Client: The target is a DUF4926 domain-containing protein from Bacteroidota: MEALRVHDPMGLTAPLPEYNLRRGEIGVIVDIGPENQYLVEFVGKNGIPYAMPTIHINNLMKVFLQADLL

The starting design is an antibody Fv: VH: EVQLVESGGGLVQPDGSLRLSCAVSGYSIRSGGVWNWIRQTPGKGLEWVASVSSLGYTYYNPSVKGRITISRDGSKNTFYLQMNSLRAEDTAVYYCAKRNFESGGLGGLVWGQGTLVTVSS VL: DIQLTQSPSSLSASVGDRVTITCRASKSLSSYSRNYLNWYQQKPGRAPKLLIYAASNLQSGVPSRFSGSGSGTHFTLTISSLQPEDFATYYCQQSLSLSLTFGQGTKVEIK

The two are predicted to dock like this:
Amino acid sequence: MEALRVHDPMGLTAPLPEYNLRRGEIGVIVDIGPENQYLVEFVGKNGIPYAMPTIHINNLMKVFLQADLL
Amino acid sequence: EVQLVESGGGLVQPDGSLRLSCAVSGYSIRSGGVWNWIRQTPGKGLEWVASVSSLGYTYYNPSVKGRITISRDGSKNTFYLQMNSLRAEDTAVYYCAKRNFESGGLGGLVWGQGTLVTVSS
Amino acid sequence: DIQLTQSPSSLSASVGDRVTITCRASKSLSSYSRNYLNWYQQKPGRAPKLLIYAASNLQSGVPSRFSGSGSGTHFTLTISSLQPEDFATYYCQQSLSLSLTFGQGTKVEIK
């Protein structure tokens, strides 16, 4: 498993009902904590952030948005 | 270790403007983190003002929306609070703070020393 | 906004006393057994200092007489044997929402 980095895009593998986030929602790591904890920012289509939970790596998967988009 | 130092406080007239600075050392504001301004008054206690993430998204307390802007300059490792149309109720000690996992886990804050803003009538 | 209410607003106690401060949230601060509630100590003229994070974890360098407990909407900070240097105001703070909020504070005075 490759090391996760700040600004990596991540997908939820489990819901976070208290944030109205579903399995498969995509956010971006904005900080890395101890014990495999990540601060993940979820931003709406309008560019407005709507949630920033702390998520354990077991509930995240690294996503690849598009290799040739850059 | 992360250290934060506020500057730019002082006396300002009502309806005036002031820019506060938070100089960060020991951590690059480009590399991560969520950067905050929090103010303190005897009447309202501790009140969150604004935040900016390492991605550059900004968040504001509704009570200051439209009058206050948070920004950052990664080249100077500094973030700012621009305050316009200042009112007496904006008189407070202003702290900058990082939402930090290294010392505080799930959203604990690392604080600067604070800078006093006085809006005189 | 998530409102935090501390009890009591102030107290006086003697050195050696056990002190308990409560924080009640208008909404649950729990997510998967994690609690988004922190405690700070603030002495006059100083910035707040983190004591307890995630409801019950003691911050490095904080004396073991400080402890935290609780979940959901009810949290406590306990000082097991009050010392003269514990004269301060104590704040709870939540980080569940984007809009961070703090309790109104509890002033602890030493008799």

How does it sit on the target?

Consultant: Every structure and binding outcome here is a computed prediction, not an assay result. Numbering is sequential along each chain.

Heavy-chain loops cover the target's strands. Heavy-chain G33 forms a backbone hydrogen bond with target V30, heavy-chain S53 and Y59 hydrogen-bond to target E41, and heavy-chain K98 forms a salt bridge with target D31. The light chain meets target loops around E18 and Y19 and from P49 to M52.

Client: The first step is light-chain L to F at position 98. Is weaker binding predicted?

Consultant: No, far better binding is predicted, and this becomes the working design. In CDR-L3, leucine lies against target P49, Y50, A51 and M52; phenylalanine keeps all but P49. Elsewhere, heavy-chain Y27 loses its hydrogen bond to target D31, and heavy-chain L106 and light-chain Y36 lose interactions with target T54. The broad ring may fit this loop better, though the contacts alone don't explain the gain.

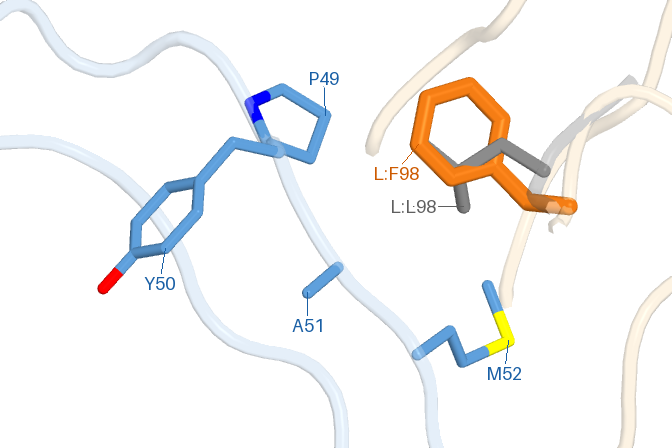
Light-chain L to F at position 98, with the old side chain gray, the new one orange and target P49, Y50, A51 and M52 blue. The close-ups each come from a single predicted structure, whose polar contacts are dashed; the description keeps to bonds found in a majority of the models.

Client: With heavy-chain S to L at position 54 and F to S at position 101, plus light-chain S to L at position 31, is it predicted to bind more tightly?

Consultant: No, far less tightly by prediction, so the working design stands. Heavy-chain F101 in CDR-H3 spreads across the target's strands, while the heavy-chain and light-chain serines hydrogen-bond to target H7 and E18 respectively. The variant has no reliable placement. Lost packing and lost hydroxyls could both contribute.

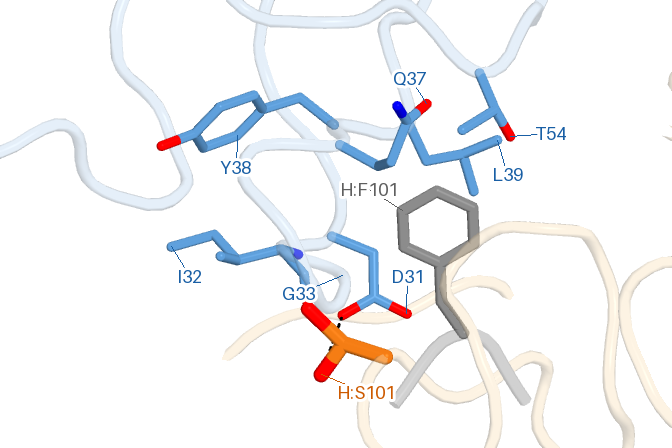
Heavy-chain F to S at position 101, near target D31, Y38, L39 and T54.

Client: Is heavy-chain Y to G at position 59 expected to make the binder stickier?

Consultant: No, it is predicted to be much less sticky, and is dropped. This CDR-H2 tyrosine hydrogen-bonds to target E41 and rests against P49 and M52. Glycine offers neither hydroxyl nor ring, which probably explains why no convincing complex emerges.

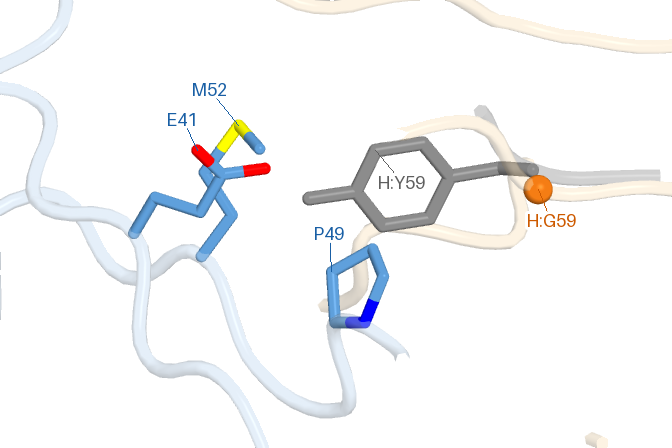
Heavy-chain Y to G at position 59, beside target E41, P49 and M52.

Client: Is weaker binding expected from heavy-chain F to M at position 101?

Consultant: No, better binding is expected, and the mutation is kept. Methionine retains the ring's contacts with target D31, I32, G33 and L39, giving up Q37, Y38 and T54. Heavy-chain Y27 regains its bond to target D31, and heavy-chain G105 and L106 engage target T54, although light-chain Y32 and Y36 lose some packing. A flexible hydrophobic side chain may let CDR-H3 settle more comfortably.

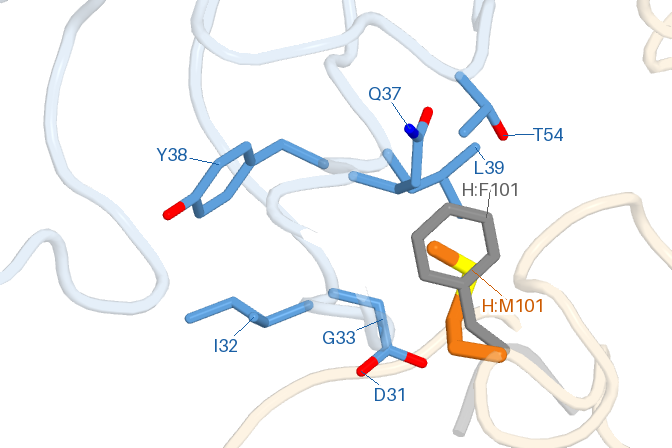
Heavy-chain F to M at position 101, near target D31, I32, G33 and L39.

Client: Do heavy-chain Y to S at position 27, G to K at position 32 and Y to V at position 59 tighten predicted binding?

Consultant: No, modelled binding is far looser, and none is kept. Both tyrosines hydrogen-bond to target acids, D31 and E41, while the CDR-H1 glycine only grazes target V6 and V30. The new contacts are uncertain. Losing heavy-chain Y59 is a plausible cause, given the earlier glycine result, but this step doesn't isolate it.

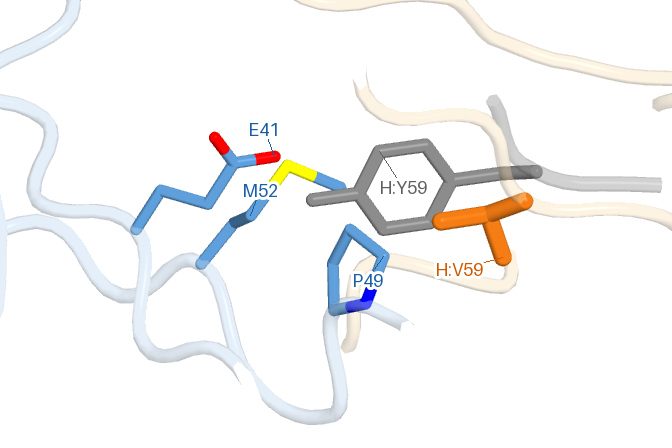
Heavy-chain Y to V at position 59, with target E41, P49 and M52.

Client: Is the binder modelled as stickier with heavy-chain G to F at position 33?

Consultant: No, it is computed to be far less sticky, so glycine stays. This CDR-H1 residue bonds backbone to backbone with target V30. Such a close approach probably leaves no room for a ring, and the variant finds no dependable position.

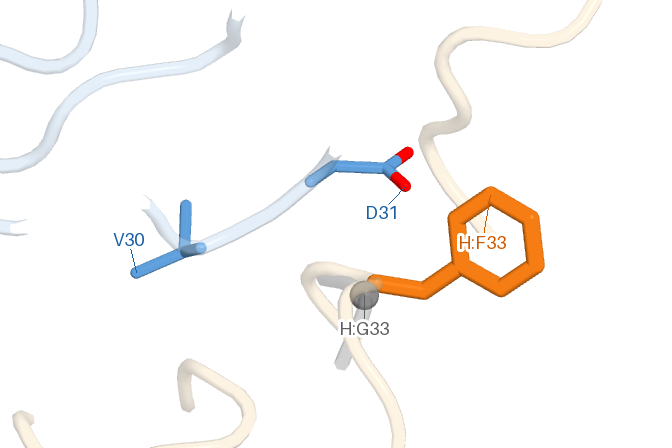
Heavy-chain G to F at position 33, beside target V30 and D31.

Client: Is weaker binding expected from heavy-chain Y to H at position 59, with light-chain S to E at position 31 and Y to H at position 36?

Consultant: Yes, much weaker binding is expected, and the working design is unchanged. Heavy-chain H59 keeps no steady hold where tyrosine meets target E41, P49 and M52. In CDR-L1, light-chain E31 lies against target Y19 instead of bonding to E18, perhaps because like charges repel. Light-chain H36 loses the bond to the backbone of target T54 and merely brushes Y19. Any of these could matter.

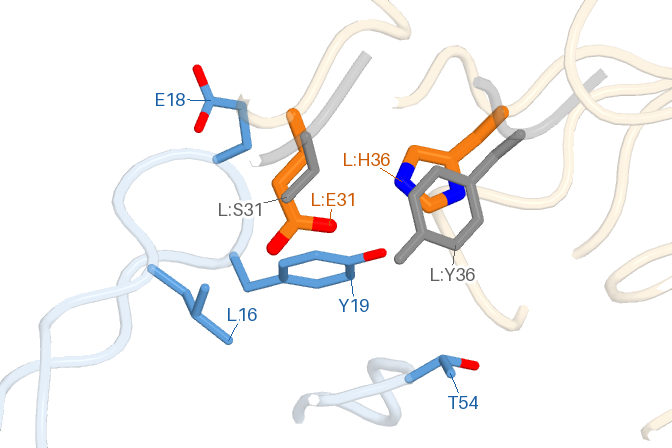
Light-chain S to E at position 31 and Y to H at position 36, near target E18, Y19 and T54.

Client: Is heavy-chain S to N at position 31 computed to give tighter binding?

Consultant: No, it is predicted to bind about as tightly, so serine remains. Either small polar residue only skims target V6, suggesting that this CDR-H1 position contributes little.

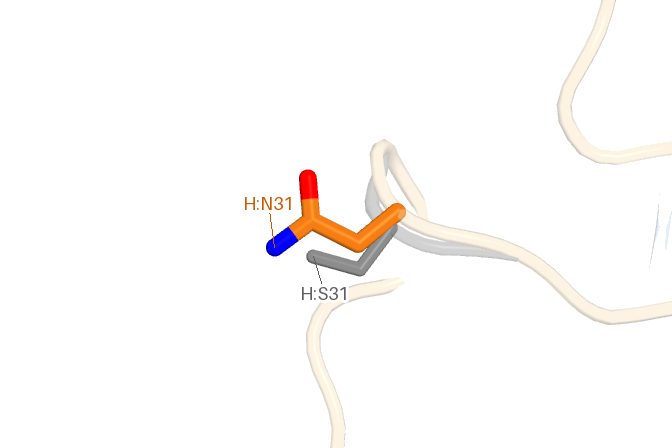
Heavy-chain S to N at position 31, with no target residue close enough to draw.

Client: Is heavy-chain R to D at position 99 expected to make it stickier?

Consultant: No, far less sticky in the prediction, and arginine stays. This CDR-H3 residue leans on target L39, whereas the aspartate variant cannot be placed with confidence. The shorter side chain probably loses that packing, and its negative charge may suit a face bearing target D31 and E41 poorly.

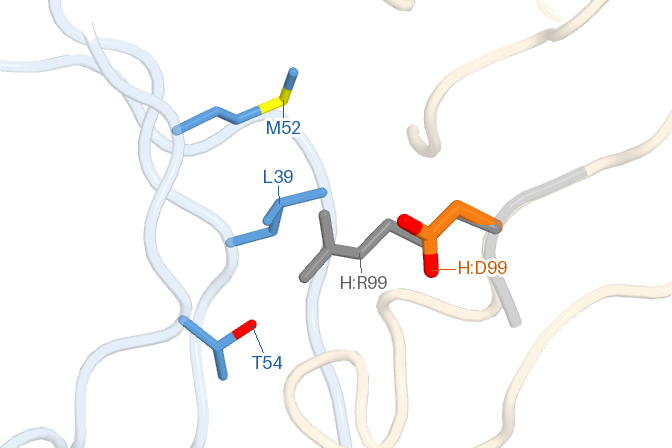
Heavy-chain R to D at position 99, overlaid on the earlier design's pose near target L39, M52 and T54.

Client: Is weaker binding predicted with heavy-chain G to D at position 32 and E to D at position 102, plus light-chain Y to E at position 32?

Consultant: Yes, far weaker binding is predicted, and all are discarded. The original heavy-chain residues scarcely reach the target, but light-chain Y32 bonds to the backbone of target P15 and covers L16. No trustworthy arrangement results. Extra negative charge near an acidic surface may be responsible, though the mutations cannot be separated.

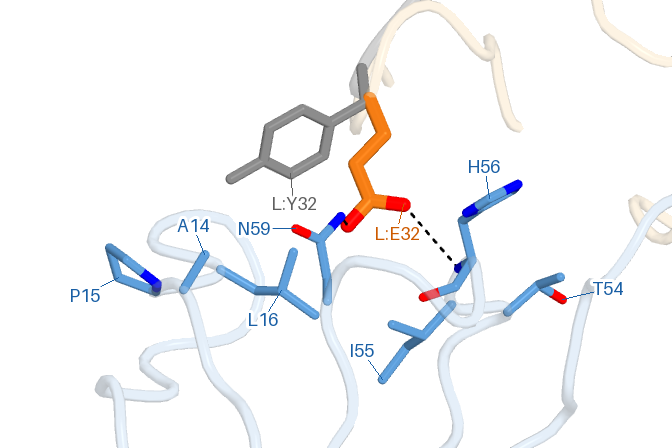
Light-chain Y to E at position 32, near target P15, L16 and N59.

Client: Is modelled binding tighter with heavy-chain S to E at position 53 and G to A at position 105, plus light-chain F to I at position 98?

Consultant: No, computed binding is much looser, so the working design holds. Heavy-chain S53 bonds to target E41, the backbone of heavy-chain G105 bonds to target T54, and light-chain F98 presses against target Y50 and A51. The variant's placement is unresolved. Facing one glutamate with another could hurt, as could crowding CDR-H3 or removing the ring.

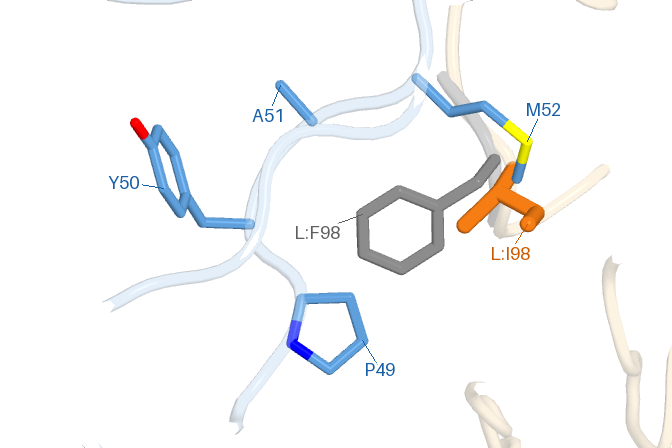
Light-chain F to I at position 98, overlaid on the earlier design's pose beside target P49 to M52.

Client: Is heavy-chain V to G at position 34 expected to add stickiness?

Consultant: No, predicted stickiness falls sharply, and valine is retained. In CDR-H1 it touches target M52; with glycine, no clear binding arrangement appears. Valine may supply needed hydrophobic contact, steady the loop, or both.

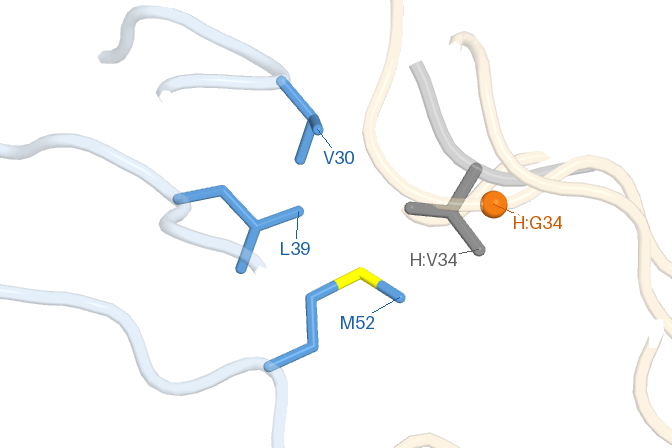
Heavy-chain V to G at position 34, near target V30, L39 and M52.

Client: Is light-chain S to A at position 31 expected to weaken binding?

Consultant: No, comparable binding is expected, and it isn't adopted. Alanine still touches target E18 without serine's hydrogen bond. Neighbouring light-chain Y32 trades its bond to target P15 for contact with N59. The serine hydroxyl therefore seems dispensable.

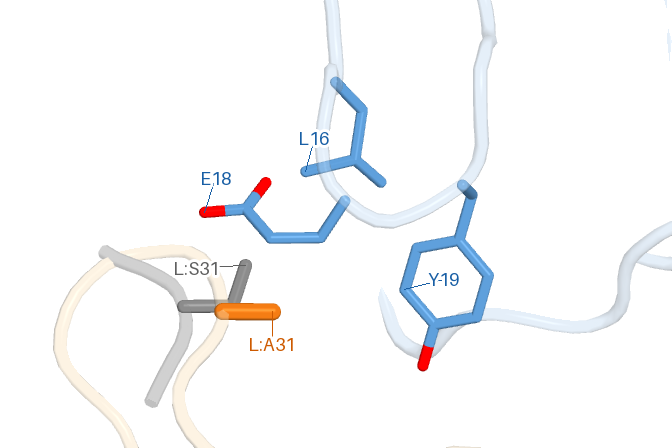
Light-chain S to A at position 31, beside target L16, E18 and Y19.

Client: Is it computed to bind more tightly with heavy-chain L to K at position 55?

Consultant: No, about as tightly by prediction, so leucine stays. In CDR-H2, leucine meets target H7, V28 and V30, and lysine keeps H7 and V28. Its long carbon chain probably substitutes for much of leucine's surface.

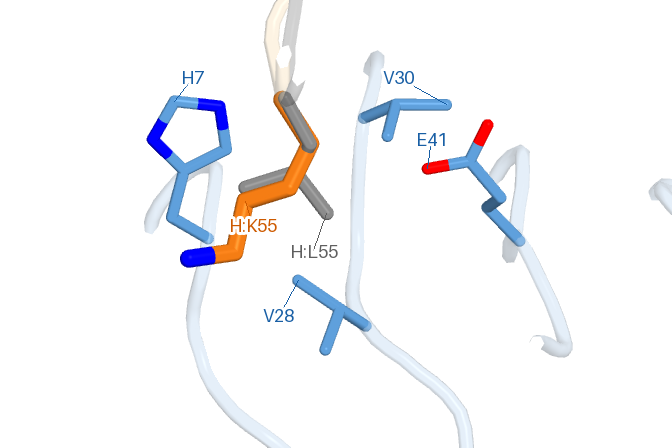
Heavy-chain L to K at position 55, near target H7, V28 and V30.

Client: Is it predicted to be stickier with heavy-chain G to E at position 33 and K to F at position 98, plus light-chain L to G at position 96?

Consultant: No, it is modelled as far less sticky, and is set aside. The original residues provide, respectively, the backbone bond to target V30, the salt bridge to target D31, and packing plus a backbone bond to target Y19. With no credible complex to inspect, crowding, lost charge pairing and lost packing all remain possible causes.

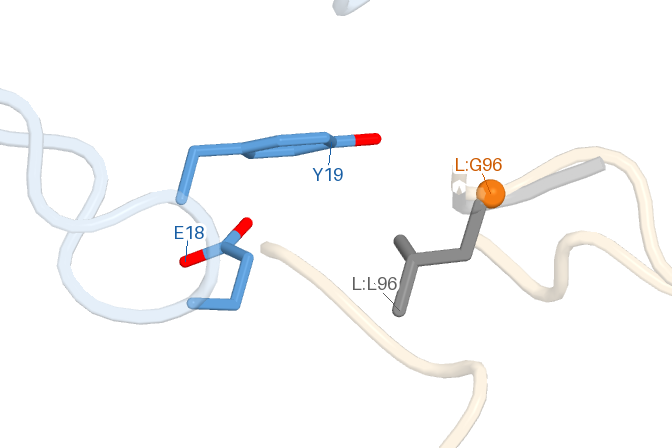
Light-chain L to G at position 96, overlaid on the earlier design's pose beside target E18 and Y19.

Client: Is weaker binding expected from light-chain Y to D at position 32, Y to F at position 36 and L to F at position 96?

Consultant: No, better binding is expected, and all three join the working design. Light-chain D32 gives up target P15 and L16, only grazing E18, H56 and N59. Light-chain F36 rests against target T54 instead of bonding to its backbone. In CDR-L3, light-chain F96 keeps the packing and backbone bond to target Y19 and adds contact with E18. Heavy-chain Y27 loses target D31, and heavy-chain G105 and L106 lose target T54. Aromatic packing may outweigh these losses, but no single mutation can take the credit.

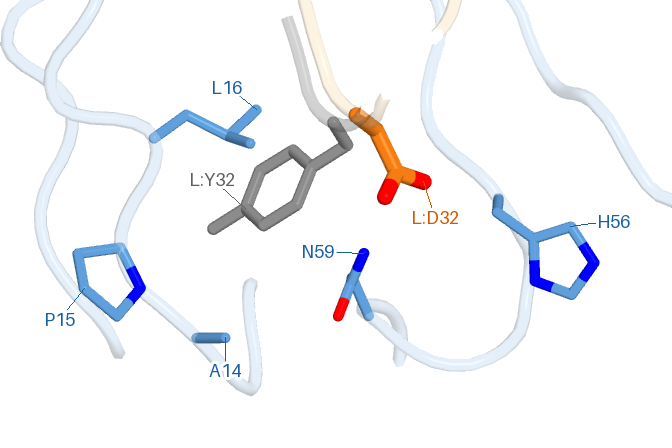
Light-chain Y to D at position 32, near target P15, L16, H56 and N59.

Client: Which design is best overall?

Consultant: The one carrying heavy-chain M101 and light-chain D32, F36, F96 and F98: VH: EVQLVESGGGLVQPDGSLRLSCAVSGYSIRSGGVWNWIRQTPGKGLEWVASVSSLGYTYYNPSVKGRITISRDGSKNTFYLQMNSLRAEDTAVYYCAKRNMESGGLGGLVWGQGTLVTVSS VL: DIQLTQSPSSLSASVGDRVTITCRASKSLSSDSRNFLNWYQQKPGRAPKLLIYAASNLQSGVPSRFSGSGSGTHFTLTISSLQPEDFATYYCQQSFSFSLTFGQGTKVEIK

It is predicted to bind far better than the start, with a confidently modelled interface.

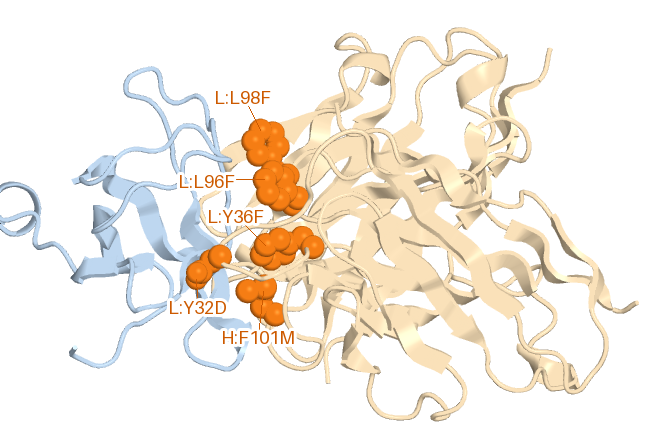
The final complex, with the target pale blue, the binder pale orange and side chains that differ from the start as orange spheres.

Client: What does this target want from a binder?

Consultant: On the heavy chain, the predictions favor glycine at 33 against target V30, valine at 34 against target M52, tyrosine at 59 spanning target E41, P49 and M52, and arginine at 99 with flexible methionine at 101 over target L39. On the light chain, they favor phenylalanine at 98 against target Y50 to M52. Light-chain D32, F36 and F96 are favored only as a set.

Heavy-chain S53 and K98 keep polar partnerships with target E41 and D31, though neither is changed alone. Heavy-chain 31 and 55 and light-chain 31 tolerate the single mutations tried. The predictions argue against bulk at heavy-chain 33, stripping the side chains from heavy-chain 34 or 59, and aspartate at heavy-chain 99. More tentatively, they discourage acids placed directly against the target's own.